Scientist: The target is a DUF721 domain-containing protein from an uncultured bacterium.

Target sequence: MNFNLNLKKFSQNSEIIISSLIFSKLKNFLTLKNKPELFPYISSIKNNNWIVFIKTSKPIVNTELKLFYEEIVELIKEAFATFWIEYKEVKVMFK

Starting nanobody: DVQLVESGGGLVQPGGSLRLSCAASESIFKNNLMAWYRQGPGEQRELVAVILPDGQPFYADSVKGRFTISRDNAKNMVYLLMSNLRPEDTAVYYCNRLAGTPWGQGTQVTVSS

The two are predicted to dock like this:
């Protein structure tokens, strides 16, 4: 059954819902990779024109997350696909 | 294995209220955005409300102000309180993690005089 993507019907909150879905997917991913200890240091995830900014409270966590760059890009693509969002190229920036 | 059970539907008059419940397995519920969907006769399943793991709710414009989504993380439960019901709210209501499978059987809500 087609998922009915009606984020337009949710007015101004689509970015929060998308960012929260990415956050949830990342937490589940890190648990799967036996790295759940990294998750508490991720302070925000923001999407701006297909550039996803992942902010952490420790530079070493940025370094650890970069080892999973391509997998993190893929889970972000899955989040966009959930809402039938068209995108050109997804890039991730760790801050 | 039964992973989602919706309940609390029924027949109600316009202007009435119902409270739907959803029991979810931990694998579906834990750390996930949870949502209520509905499917009216001959229609596609549509997203009605979303609730974040921290409890922050979001609503489709058509139900905002009338429906309230909530969750109990200790019990892996999601709820939908529906107020001021209208005939157009008639549908089978489904609970799931956002963008998830599989689906439960749903619970029928019928709003009719």
């Amino acid at each position: 059954m087609n998922f009915n993507l009606n984020l337009k019907k949710f007015s101004q909150n689509s970015e929060i819902i998308i960012s929260s879905l990415i956050f949830s997917k990342l937490k589940n991913f890190l648990t799967l990779k036996n790295k759940p200890e990294l998750f508490p240091y991720i302070s925000s995830i923001k999407n701006n024109n297909w550039i996803v900014f992942i902010k952490t409270s420790k530079p070493i966590v940025n370094t650890e997350l970069k080892l999973f760059y391509e997998e993190i890009v893929e889970l972000i693509k899955e989040a966009f696909a959930t809402f039938w969002i068209e995108y050109k190229e997804v890039k991730v920036m760790f801050k | 294995d039964v992973q989602l059970v919706e309940s609390g539907g029924g027949l109600v008059q316009p202007g009435g209220s119902l409270r739907l419940s959803c029991a979810a397995s931990e694998s579906i519920f834990k750390n996930n955005l949870m949502a209520w969907y509905r499917q009216g006769p001959g229609e596609q399943r549509e997203l009605v409300a979303v609730i974040l793991p921290d409890g922050q709710p979001f609503y489709a414009d058509s139900v905002k102000g009338r429906f309230t989504i909530s969750r109990d993380n200790a019990k892996n439960m999601v709820y939908l309180l529906m107020s001021n019901l209208r005939p157009e709210d008639t549908a089978v209501y489904y609970c799931n993690r956002l963008a998830g499978t599989p689906w439960g059987q749903g619970t029928q809500v019928t709003v009719s005089s």

Colleague: Every structure and binding outcome here is a computer prediction, not a measurement.

Scientist: Numbering each chain sequentially, in which direction does Asn31 to Gly, in the binder's CDR1, push binding?

Colleague: Downward, by prediction. Asn31 lies against target Lys27, hydrogen bonds to it, and makes a backbone hydrogen bond with target Ser24. Glycine only grazes Ser24, and binder Asn32 loses its bond to target Asn28. A suitably shaped side chain here may help steady the loop. Asn31 stays.

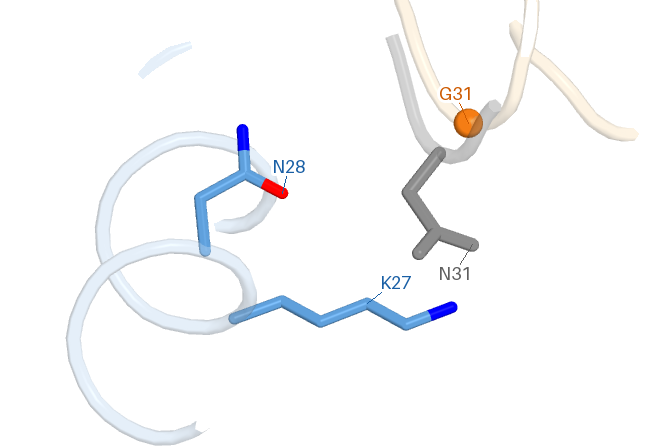
Asn31 to Gly, with the old residue gray, the new one orange, and target Lys27 and Asn28 blue. Throughout, dashed lines are the polar contacts of just the one model drawn; only those that persist from model to model count as bonds in the text.

Scientist: What happens to binding in the CDR2 mutant Tyr59 to Asn?

Colleague: It likely stays put. Both residues only skim target Lys9 and Phe10 in the model, so the aromatic ring seems to contribute little. The change is not kept.

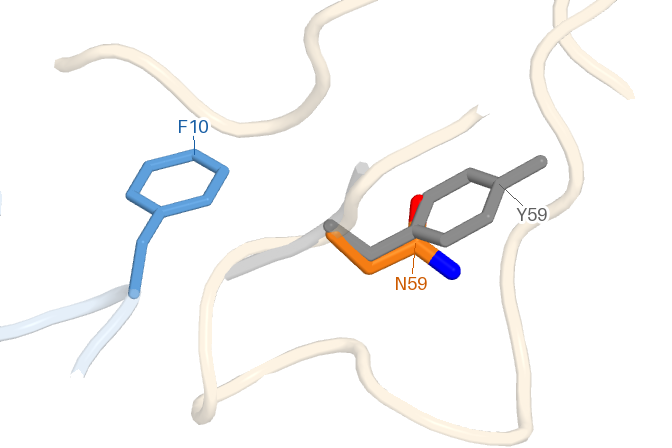
Tyr59 to Asn beside target Phe10.

Scientist: Does Lys30 to His, in CDR1, weaken or strengthen binding?

Colleague: Neither; predicted binding is steady. The lysine just brushes target Asn28, and histidine makes no lasting contact, so there is apparently little to lose. Lys30 remains.

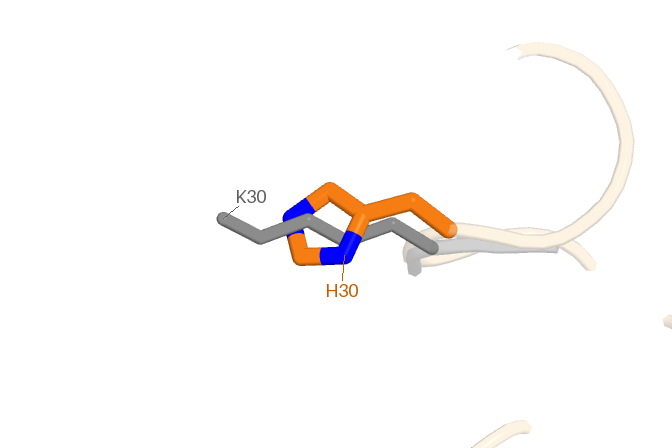
Lys30 to His, with no target residue near enough to show.

Scientist: Is the interaction likely to be reinforced by Phe58 to Leu, in CDR2?

Colleague: No, it is predicted to be undermined. The ring rests against target Phe10, Asn13, Ile16 and Ile17, a largely hydrophobic helical patch. Leucine keeps all but Ile16. Its shape may suit the patch less well, though that lost contact need not be the cause. Phe58 stays.

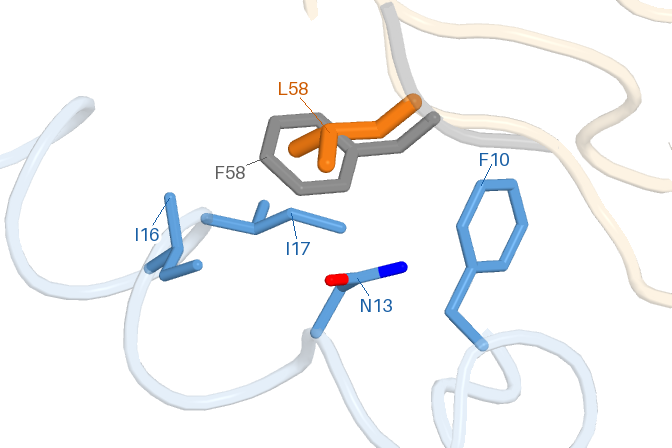
Phe58 to Leu among target Phe10, Asn13, Ile16 and Ile17.

Scientist: How does Leu52 to Gln, also in CDR2, compare with the best design so far?

Colleague: It probably underperforms by a wide margin. Leu52 sits against target Ser20, while the mutant cannot be reliably placed on the target. One possible reason is that a polar amide is costly to bury without hydrogen bond partners. Leu52 is retained.

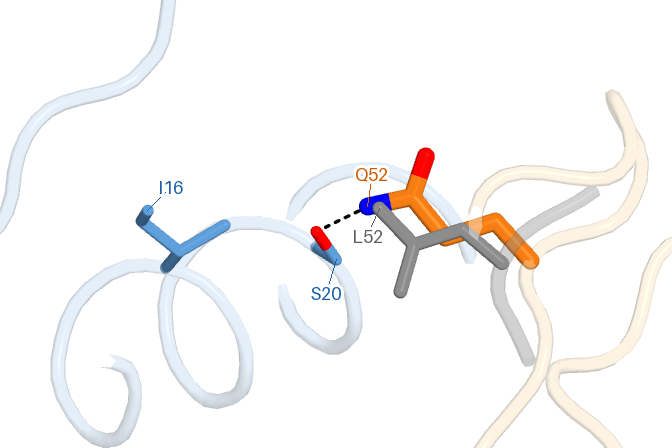
Leu52 to Gln near target Ile16 and Ser20.

Scientist: Which way does Leu33 to Ile, in CDR1, push binding?

Colleague: Sharply downward, in the prediction. Leu33 nestles against target Ser20 and Leu21, and with isoleucine no trustworthy bound arrangement emerges. Both side chains are hydrophobic and equal in size, which suggests that shape matters: isoleucine branches closer to the backbone. Leu33 stays.

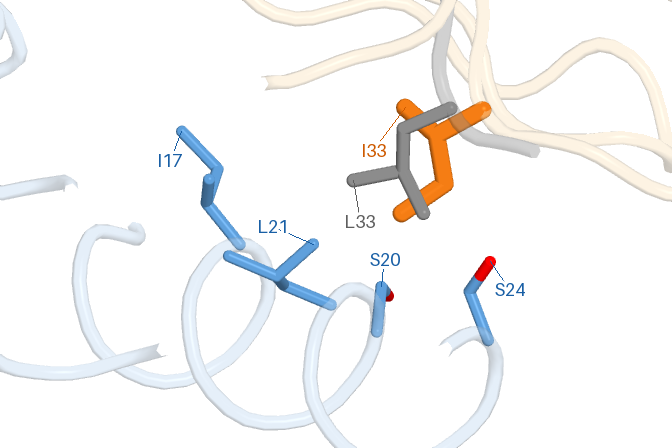
Leu33 to Ile with target Ile17, Ser20, Leu21 and Ser24.

Scientist: What happens to binding with binder Lys30 to Leu?

Colleague: It is expected to hold level. The faint contact with target Asn28 goes, and leucine finds no steady partner. This position appears too peripheral for charge or hydrophobicity to count for much. The change is set aside.

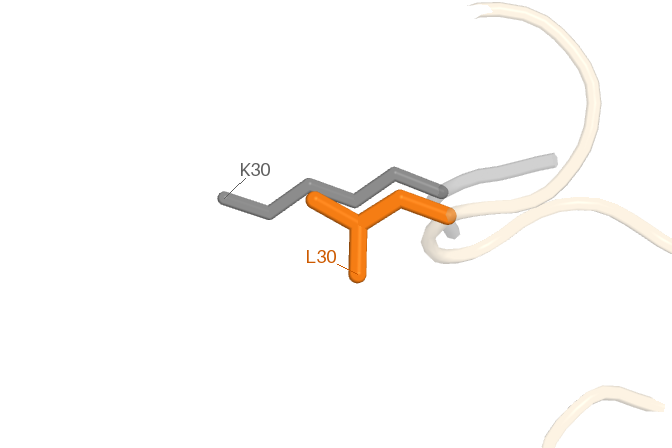
Lys30 to Leu, with no target residue within drawing range.

Scientist: Do Leu33 to Gly in CDR1, with Leu98 to Asn and Ala99 to Leu in CDR3, together weaken or strengthen binding?

Colleague: They are predicted to weaken it greatly. Beforehand, Leu33 meets target Ser20 and Leu21, Leu98 meets target Phe83, and Ala99 meets target Thr82. The mutant has no dependable position on the target. Losing two hydrophobic side chains while enlarging a small one could spoil the fit, but no single change can be blamed. None is kept.

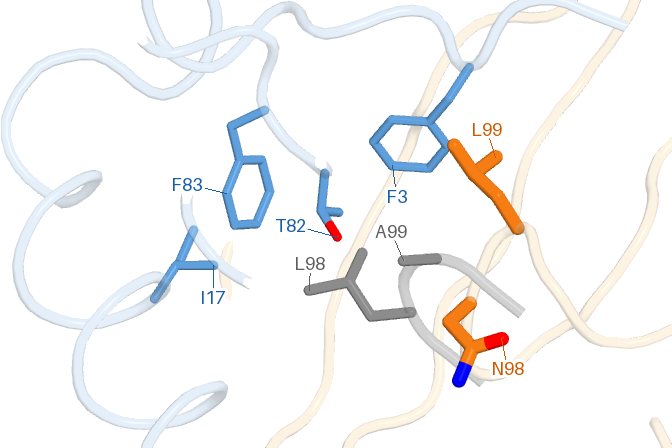
Leu98 to Asn and Ala99 to Leu, overlaid on the earlier design's pose, with target Phe3, Ile17, Thr82 and Phe83.

Scientist: Is binder Phe58 to Met likely to reinforce the interaction?

Colleague: No, it is expected to undermine it severely. The ring's seat on target Phe10, Asn13, Ile16 and Ile17 gives way to an uncertain placement, so there are no new contacts to interpret. Methionine may be too flexible to hold this patch. Phe58 remains.

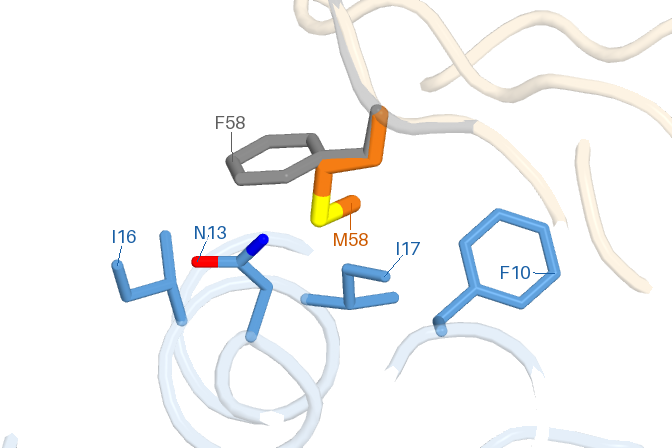
Phe58 to Met, overlaid on the earlier design's pose, with target Phe10, Asn13, Ile16 and Ile17.

Scientist: How does Leu98 to Ile, in CDR3, fare against the best design so far?

Colleague: It probably matches it. Leucine leans on target Phe83, and isoleucine keeps that contact while also reaching target Leu21. Either seems to suit these hydrophobic neighbours, and the extra contact brings no clear gain. This mutant is not carried forward.

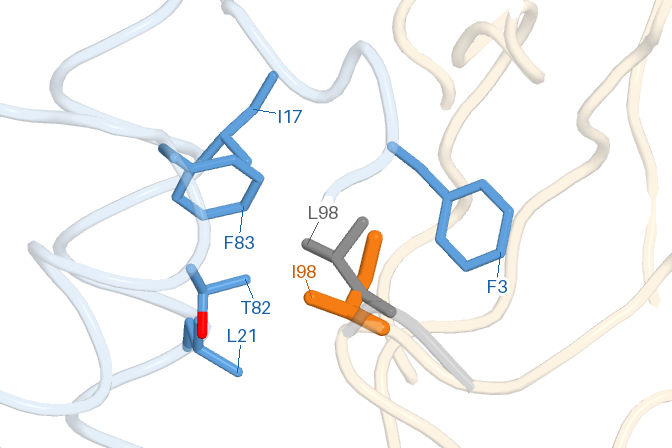
Leu98 to Ile with target Phe3, Ile17, Leu21, Thr82 and Phe83.

Scientist: In which direction does Asn32 to His, in CDR1, push binding?

Colleague: Downward, as modelled. Asn32 hydrogen bonds to target Ser24 and Asn28, a helical turn apart, whereas histidine hardly reaches either. Binder Asn31 also stops lying against target Lys27. The compact amide may bridge these polar residues in a way the bulkier ring cannot. Asn32 stays.

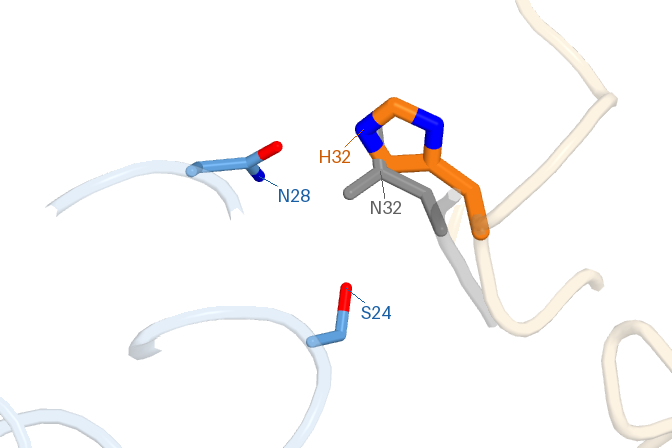
Asn32 to His beside target Ser24 and Asn28.

Scientist: What happens to binding when the binder takes Gln56 to Arg, Tyr59 to Ala and Leu98 to Ile at once?

Colleague: It is predicted to go up. In CDR2, Gln56 has no lasting contact, while arginine grazes target Ile16; Tyr59 skims target Lys9 and Phe10, and alanine only Phe10. In CDR3, isoleucine again adds target Leu21 to Phe83. That change alone is about neutral, so the gain presumably involves the others or the combination, though their faint contacts do not explain it. All three enter the best design so far.

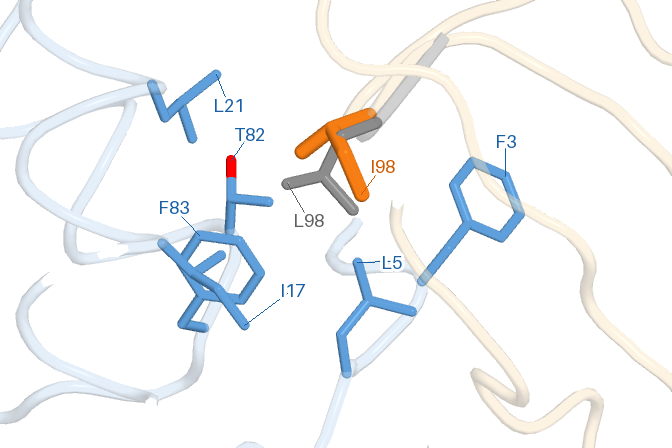
Leu98 to Ile with target Phe3, Leu5, Ile17, Leu21, Thr82 and Phe83.

Scientist: On that design, does binder Leu33 to Phe weaken or strengthen binding?

Colleague: It weakens predicted binding. Like leucine, phenylalanine rests on target Ser20 and Leu21, and binder Asp61 gains contact with target Phe10. But binder Asn31 loses its backbone hydrogen bond with target Ser24, and binder Asn32 its bonds to target Ser24 and Asn28. The larger ring may nudge CDR1 away from the helix. Leu33 is retained.

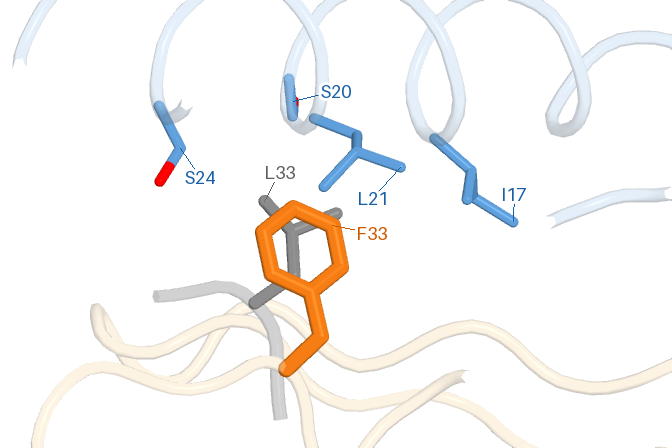
Leu33 to Phe with target Ile17, Ser20, Leu21 and Ser24.

Scientist: Is the interaction likely to be reinforced by binder Ile98 to Asn?

Colleague: No, the modelled interaction suffers. Isoleucine's contacts with target Leu21 and Phe83 are traded for one with target Thr82, which binder Ala99 lets go. Binder Leu33 shifts from target Ser20 to Phe83, and binder Asn32 loses its bond to target Ser24. Binder Val50 and Asp61 pick up target Ile17 and Phe10 respectively, apparently too little to compensate. A polar amide seems a poor partner for this hydrophobic spot. Ile98 stays.

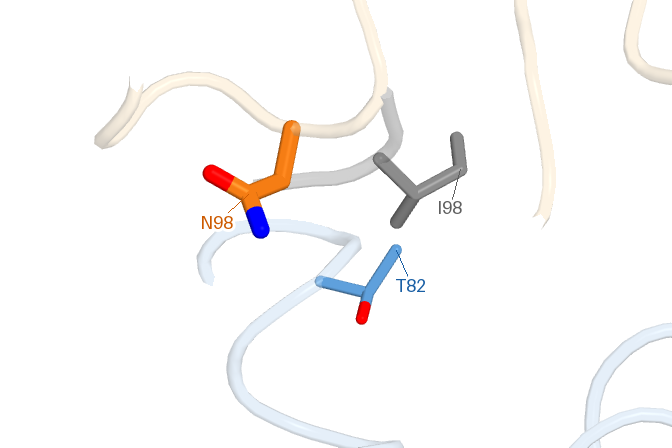
Ile98 to Asn, with the old binder overlaid on the new pose, beside target Thr82.

Scientist: How does binder Phe58 to Tyr compare with the best design so far?

Colleague: It probably performs about as well. Tyrosine covers the same target residues, Phe10, Asn13, Ile16 and Ile17. The shared ring seems to do the work, with the hydroxyl tolerated but adding nothing evident. Phe58 remains.

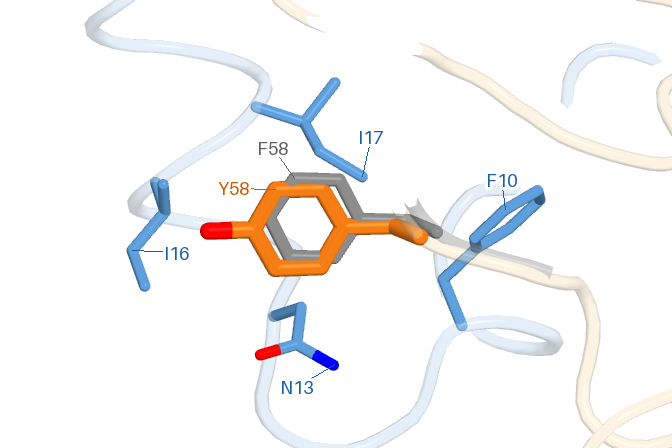
Phe58 to Tyr among target Phe10, Asn13, Ile16 and Ile17.

Scientist: Which way does binder Asn31 to Gln move binding?

Colleague: Downward, by prediction. Glutamine still hydrogen bonds to target Lys27 but no longer lies against it, and the backbone bond with target Ser24 disappears. Binder Asn32 also loses its bonds to target Ser24 and Asn28. Holding the amide one carbon farther out may pull the loop out of register. The change is dropped.

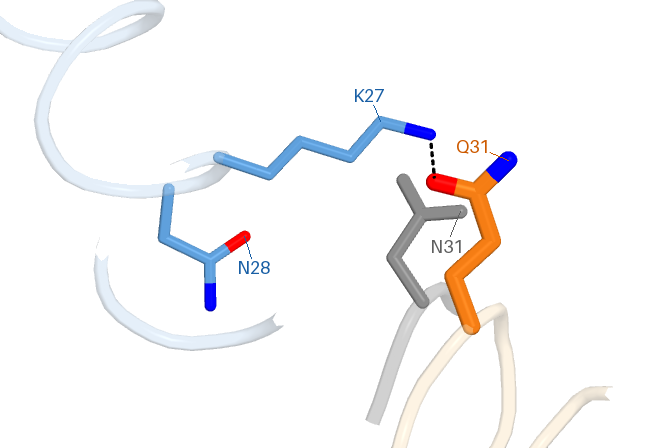
Asn31 to Gln near target Lys27 and Asn28.

Scientist: What happens to binding in the CDR2 mutant Pro53 to Met?

Colleague: It is expected to rise. Proline only brushes target Ser20, while methionine stretches along the helix to settle against target Phe23 and Ser24. A longer nonpolar side chain plausibly covers surface that proline cannot reach, and the backbone may also be freer. Met53 joins the best design so far.

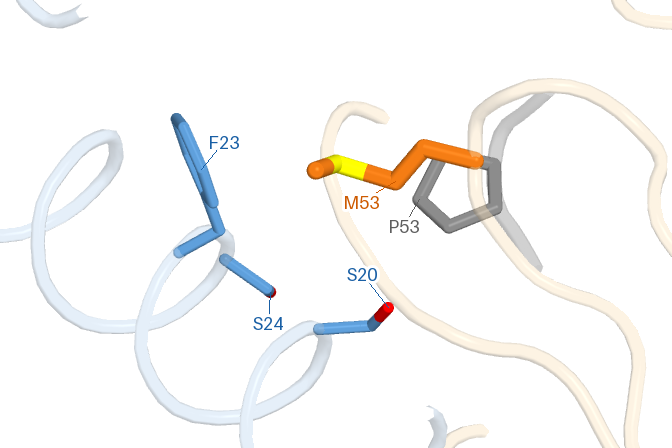
Pro53 to Met with target Ser20, Phe23 and Ser24.

Scientist: Does binder Phe58 to Ile now weaken or strengthen binding?

Colleague: Neither; computed binding is about the same. Isoleucine keeps target Phe10, Asn13 and Ile17 but gives up Ile16, and binder Asp61 gains contact with target Phe10. Leucine reaches the same three residues yet does worse, so those contacts do not explain the difference. Branching, or the changes adopted since then, may matter. Phe58 stays.

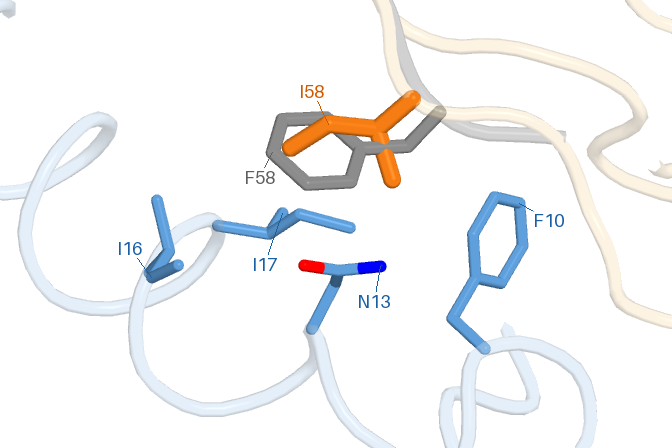
Phe58 to Ile among target Phe10, Asn13, Ile16 and Ile17.

Scientist: Is binder Asn31 to Leu likely to reinforce the interaction?

Colleague: Yes, it is predicted to. Leucine gives up the hydrogen bond to target Lys27 but still lies against that residue, and it also reaches target Phe39. The backbone bond with target Ser24 survives, another forms with target Asn28, and binder Asp61 gains contact with target Phe10. Lysine's hydrocarbon stem and the phenylalanine ring may suit a nonpolar partner better than an amide. Leu31 is kept.

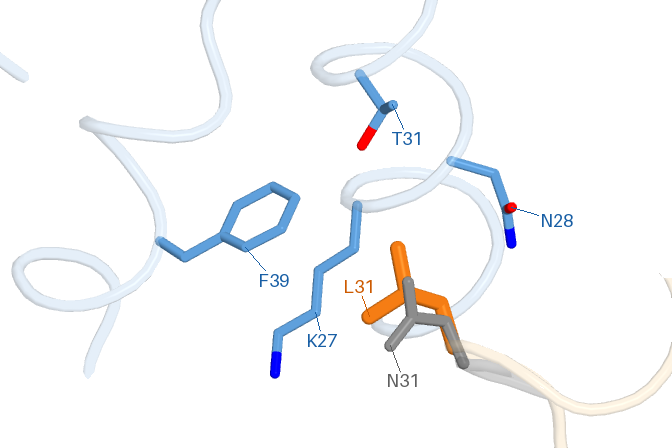
Asn31 to Leu with target Lys27, Asn28, Thr31 and Phe39.

Scientist: Which design is the best overall?

Colleague: The one combining Asn31 to Leu, Pro53 to Met, Gln56 to Arg, Tyr59 to Ala and Leu98 to Ile. It is predicted to bind far better than the starting nanobody, with a confidently modelled interface.

Final nanobody: DVQLVESGGGLVQPGGSLRLSCAASESIFKLNLMAWYRQGPGEQRELVAVILMDGRPFAADSVKGRFTISRDNAKNMVYLLMSNLRPEDTAVYYCNRIAGTPWGQGTQVTVSS

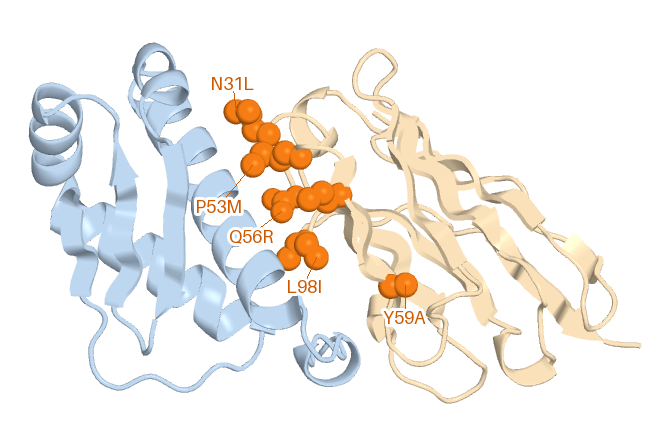
The final complex, with the target pale blue, the binder pale orange, and side chains that differ from the start as orange spheres.

Scientist: What does this target want from a binder?

Colleague: The predictions favor well-fitted hydrophobic side chains along its helices. Binder Leu31 meets target Lys27 and Phe39, Leu33 meets target Ser20 and Leu21, and Leu52 meets target Ser20. Binder Met53 rests on target Ser24, though its contact with target Phe23 is absent from the final model. Binder position 98 suits leucine or isoleucine against target Phe83, and position 58 suits phenylalanine or tyrosine around target Phe10 and Ile17, with isoleucine tolerated in a later design.

The favored design also keeps polar anchors: binder Asn32 and the backbone bonds at position 31 engage target Ser24 and Asn28. In the framework, binder Glu46 forms a salt bridge with target Lys9, and binder Asp61 hydrogen bonds to target Lys9 and Ser11, although no mutant tests these.

The predictions argue against polar amides at binder positions 52 and 98, isoleucine or phenylalanine at 33, leucine or methionine at 58, glycine or glutamine at 31, and histidine at 32. Hydrophobicity appears to help only when the shape fits and the hydrogen bonds from CDR1 to target Ser24 and Asn28 survive.